The target was a class IV adenylate cyclase from Flavobacteriaceae, an enzyme of the kind that converts ATP to cyclic AMP.

Target sequence: MYEVELTAIVKNKAEVLKKLAEYAKKPAHKVIYDDLYFDKNNELDERDCELRLRKKTFPASGKMTHWLTLKEAPFDQKTRSKPEFETEITDFESTQAIFKGLGYTLDIRYNKNCQFFYVTYREIQIEISLVELPELTETFIEIETQTEQLNQTDALFKILYTFLEEIGISPNDLTTIQYQDAVRESRKENN

Starting binder, 65 residues: MTLERLRELSDEDPIGFNYVNEAVLNGEEGLVDLVLAIFPDLSREEAEEAIAELEKAPPPFARRR

The site lay mostly on β-strands, which presented the target's H29, K56, F58, F116 and Y118, with loops around K26 and S61 alongside. All structures were computed, and the effect of each sequence change was inferred from the modelled interface, without any measurement. Each mutant was compared with the reference, the best binder so far, and its substitutions were carried forward only where stated.

## Mutant 1

N26->Q and L34->R replaced binder residues resting on the target's F58 and K26, respectively. The pair was expected to hurt badly, and no reliable pose emerged. Arginine beside the target's lysine may have introduced repulsion.

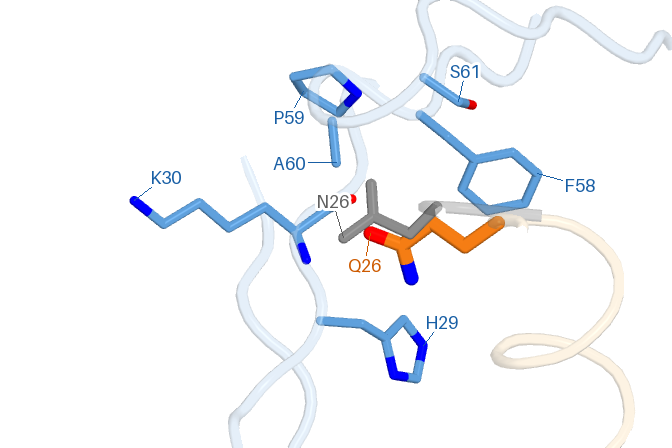
N26->Q near target H29, F58 and S61, with the old side chain gray, the new one orange and target residues blue. Throughout, dashed lines are the polar contacts of just the one model drawn; the discussion ignores those that don't recur across predictions.

## Mutant 2

L3->E altered a position without steady target contact, and N26->D the neighbor of target F58. Little change was expected. D26, similar in shape to asparagine, kept F58, reached target H29 and hydrogen-bonded to target S61, to no evident net benefit.

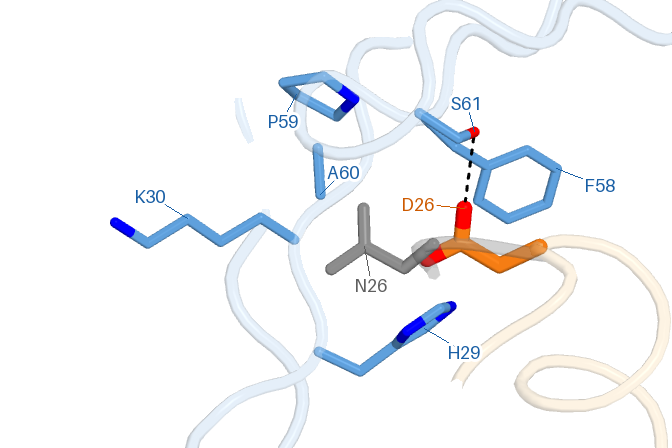
N26->D beside target H29, F58 and S61.

## Mutant 3

E22->K removed a glutamate that formed a salt bridge with target K56, hydrogen-bonded to H29 and packed against F58. It came with A62->K, which barely reached target W67 as alanine. These were expected to hurt severely. No dependable pose remained, plausibly because lysine now faced lysine.

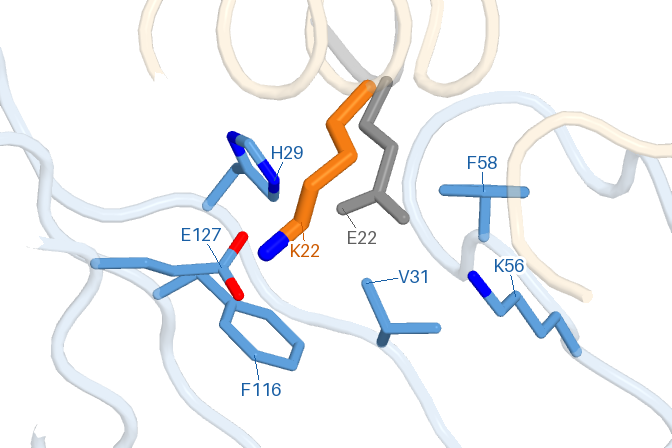
E22->K laid onto the reference pose, near target H29, K56 and F58.

## Mutant 4

Y19->V removed a ring that lay against target H29 and F116 to Y118 and hydrogen-bonded to the P27 backbone. L25->M changed a contact with target F58. The combination was expected to hurt, and placement became uncertain. Valine probably could not span the surface tyrosine had covered.

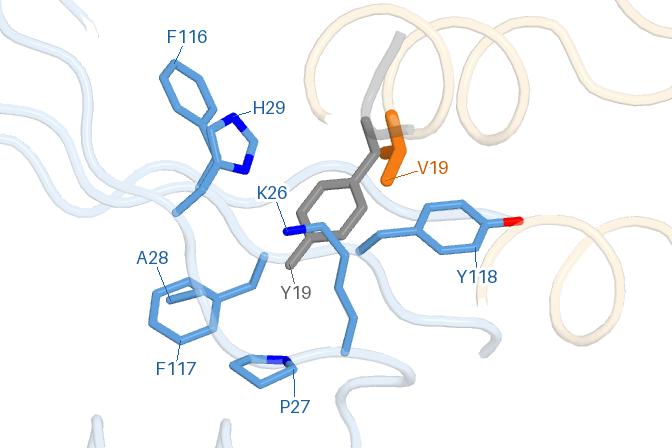
Y19->V among target P27, H29, F116 and Y118.

## Mutant 5

N26->P, at target F58, accompanied R63->N, where arginine had grazed target W67 and E86. The mutant was expected to hurt binding and lacked a trustworthy pose. Proline, having no backbone NH, may have disturbed the binder's second helix.

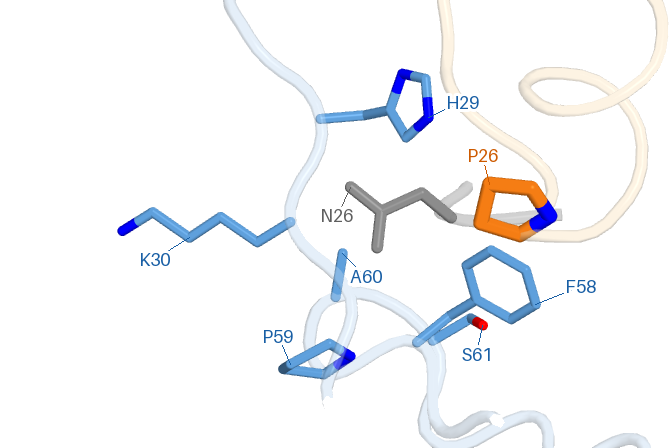
N26->P near target H29 and F58.

## Mutant 6

D13->F replaced an aspartate that hydrogen-bonded to target Y118 and touched Q125, while Y19->V again removed the ring beside Y118. This was expected to hurt greatly. The pose was unresolved, perhaps because both substitutions gave up hydrogen bonds in one region.

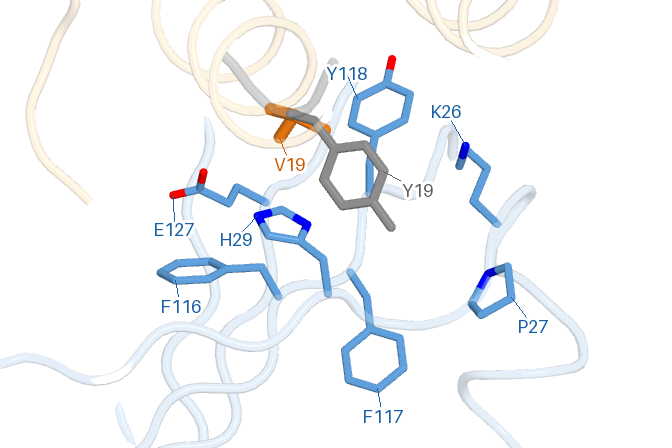
Y19->V beside target F116, F117 and Y118.

## Mutant 7

P14->T changed a marginal contact with target Q146, and L25->Y a leucine lying on target F58. Together they were expected to hurt. The model could not place the binder firmly; tyrosine may have been too bulky there.

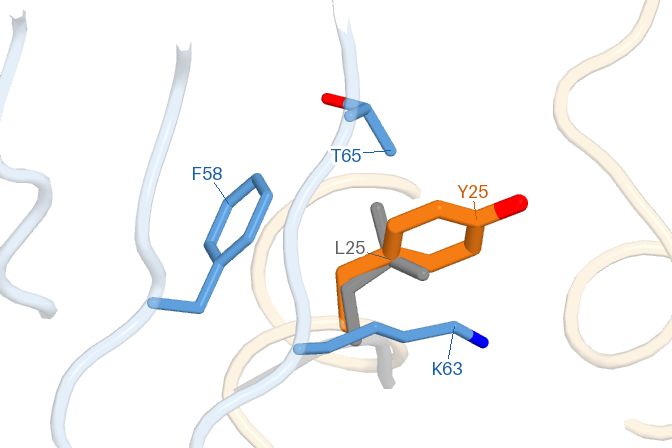
L25->Y near target F58, K63 and T65.

## Mutant 8

E22->R took away the acidic partner of target K56, and A62->G trimmed a residue just within reach of target W67. The pair was expected to hurt considerably and gave no credible pose. Charge reversal was again the likely cause.

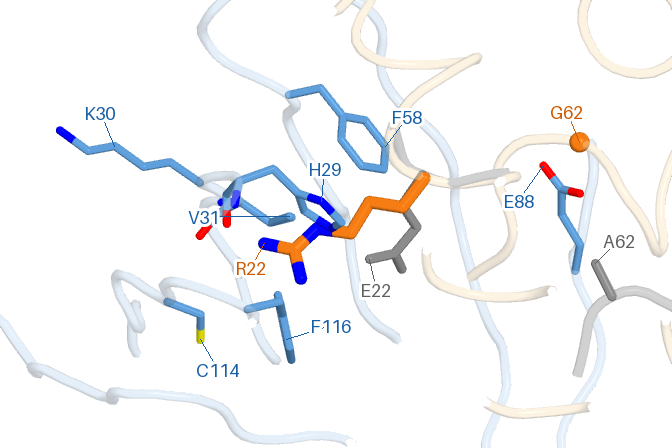
E22->R and A62->G laid onto the reference pose, with target H29, F58 and E88.

## Mutant 9

L25->Y and L34->K replaced the leucines against target F58 and K26. They were expected to hurt heavily, leaving no settled pose. The loss exceeded that of mutant 7, consistent with an added cost of positive charge near target K26.

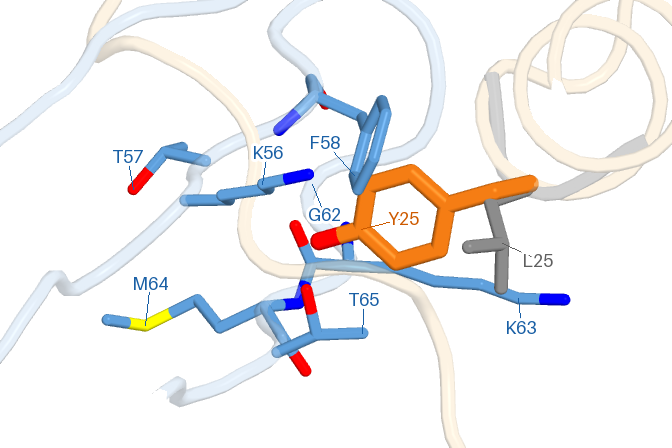
L25->Y laid onto the reference pose, near target K56, F58 and K63.

## Mutant 10

I15->A shortened a side chain nestled among target Y118, Q125, E127, T145 and Q146. E28->Q neutralized a hydrogen-bond partner of target H29. The changes were expected to hurt, and the pose was doubtful. Alanine probably left the isoleucine's niche underfilled.

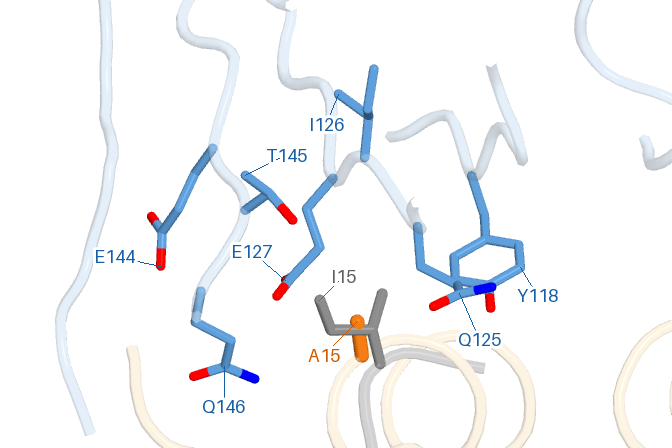
I15->A among target Y118, Q125, E127 and Q146.

## Mutant 11

A37->I enlarged a residue lacking steady target contact. R65->Q removed an arginine that formed salt bridges with target E127 and E144 but lay near target R54. This was expected to make little difference. I37 met target K25, while Q65 only brushed target E84. The salt bridges seemed dispensable, unless new packing or relieved repulsion offset their loss.

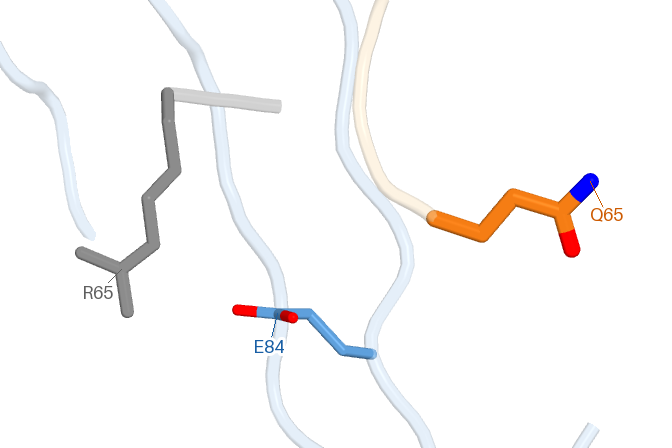
R65->Q near target E84, with the old binder laid onto the new pose.

## Mutant 12

E12->R reversed a charge with no lasting target contact, and E28->T replaced the glutamate hydrogen-bonded to target H29. The pair was expected to help, and this mutant became the reference. R12 still made no steady contact, but T28 settled against target P27, and binder Y19 gained a hydrogen bond to the target's F116 backbone. The shorter threonine may have allowed closer seating, although neither substitution was tested alone.

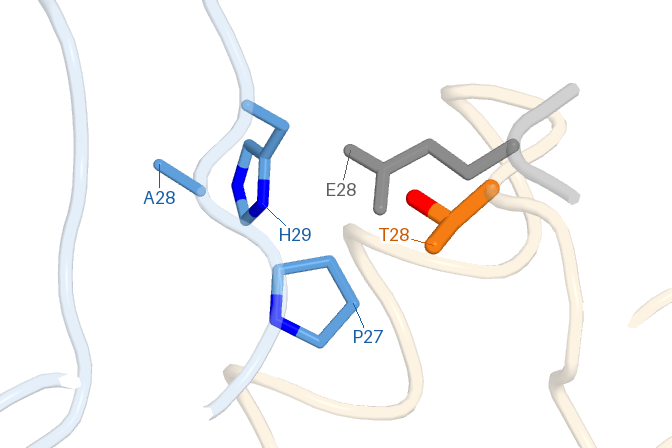
E28->T beside target P27, A28 and H29.

## Mutant 13

N18->S changed a faint contact with target E127. Y19->D removed the tyrosine now bonded to the target backbone at P27 and F116. These were expected to hurt markedly, and no clear pose survived. A short, charged side chain was probably ill suited to this aromatic patch.

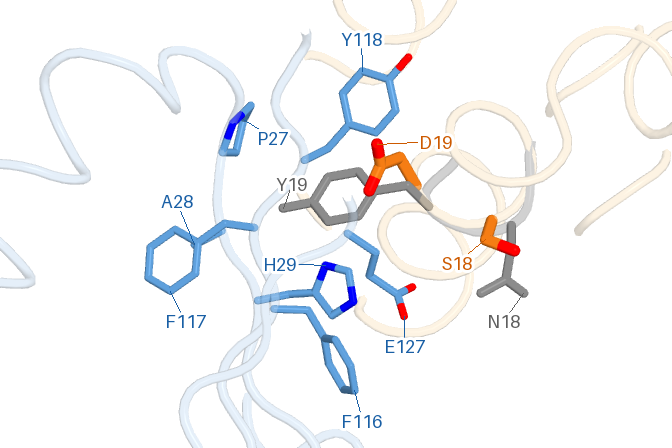
Y19->D and N18->S laid onto the reference pose, near target F116, Y118 and E127.

## Mutant 14

D13->F removed the hydrogen bond to target Y118, and N26->I replaced a residue now touching target H29 and F58. The mutant was expected to hurt sharply and could not be placed reliably. Either position may have needed a polar group.

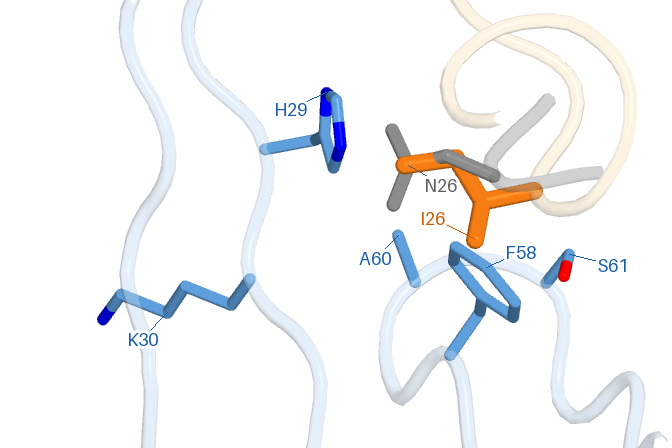
N26->I laid onto the reference pose, near target H29 and F58.

## Mutant 15

E22->R again removed the salt bridge to target K56, this time with A62->D at a position without steady contact. It was expected to hurt badly, with no convincing pose. That the loss recurred whatever occupied position 62 pointed to E22.

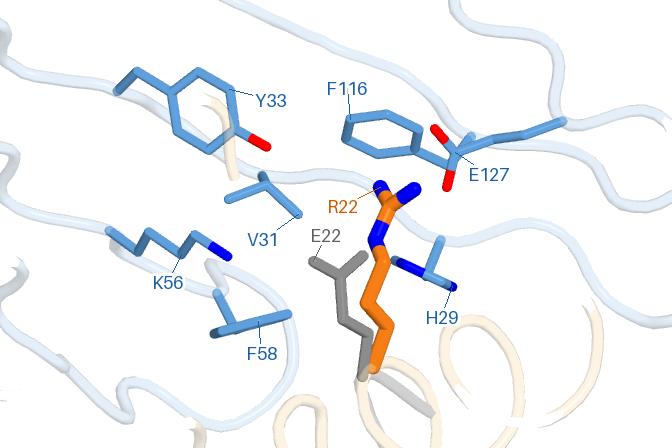
E22->R laid onto the reference pose, near target H29, K56 and F58.

## Mutant 16

L25->Q replaced the leucine that packed on target F58 and hydrogen-bonded through its backbone to target S61. G27->A altered a glycine that skimmed S61. The pair was expected to hurt substantially. Yet Q25 kept those interactions and hydrogen-bonded to target K63, A27 still skimmed S61, and binder R63 gained salt bridges to target E3 and E144. The Y19 bond to target F116 and the T28 contact with target P27 disappeared, suggesting a shift in seating, but the contacts did not fully explain so large a loss.

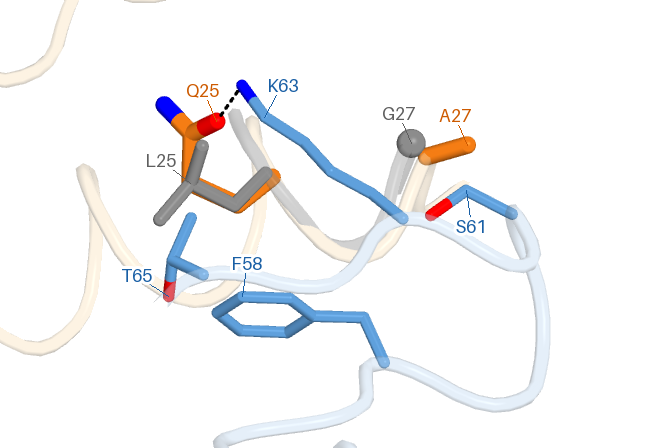
L25->Q and G27->A near target F58, S61 and K63.

## Mutant 17

I15->W enlarged the residue between target Y118 and Q146, while N26->S shortened the one against target H29 and F58. This was expected to hurt. W15 reached target E144 but lost Q125 and T145, and S26 barely met its neighbors. One side chain was perhaps too large and the other too small.

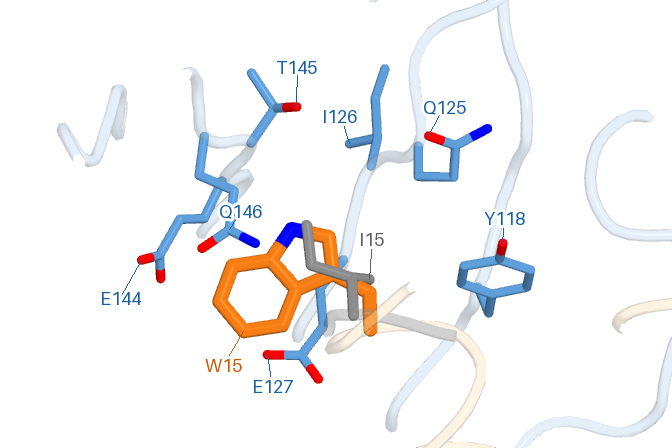
I15->W among target Y118, E127, E144 and Q146.

## Mutant 18

L3->E, away from steady contact, and N26->D, at target H29 and F58, repeated mutant 2 on the current reference. Here they were expected to help and were retained. E3 remained uninvolved, D26 packed only against target H29, and binder A37 gained contact with target K26. Added negative charge may have suited this lysine-rich site, but the contacts did not explain why the background mattered.

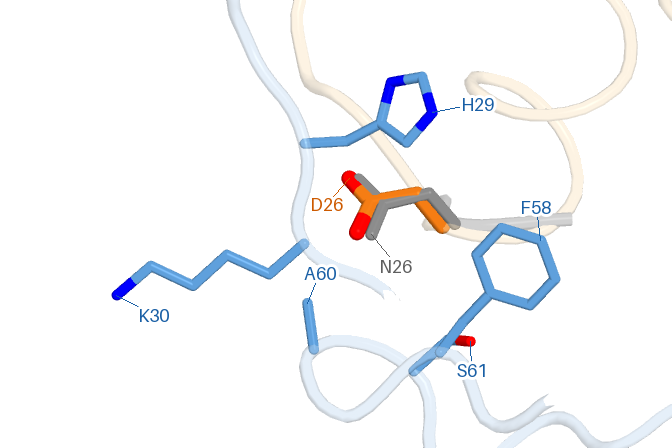
N26->D near target H29, K30 and F58.

## Requirements of the site

Mutant 18 was the best design, carrying L3->E, E12->R, N26->D and E28->T. Its modelled interface was confident, and its predicted binding far better than the starting binder's.

Final binder: MTEERLRELSDRDPIGFNYVNEAVLDGTEGLVDLVLAIFPDLSREEAEEAIAELEKAPPPFARRR

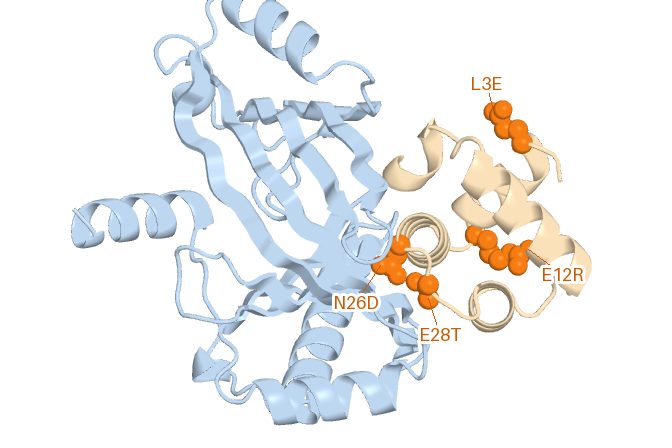
The final complex, with the target pale blue, the binder pale orange and side chains differing from the start as orange spheres.

Because substitutions came in pairs, assignments to single positions remained inferences. The predictions favored an interface built on the binder's second helix: a medium-sized hydrophobic I15 between target Y118 and Q146, an aromatic Y19 hydrogen-bonding to the target backbone, an acidic E22 facing target K56, and L25 on target F58. Around this core, they favored the binder's polar D13 at target Y118, aspartate or asparagine at 26 near target H29, threonine at 28 against target P27, and uncharged L34 beside target K26.

They disfavored positive charge at binder positions 22 and 34, small replacements for Y19, phenylalanine at 13, and much smaller or larger residues at 15. Every mutant that replaced L25, or put glutamine, proline, isoleucine or serine at 26, was also predicted to bind less well.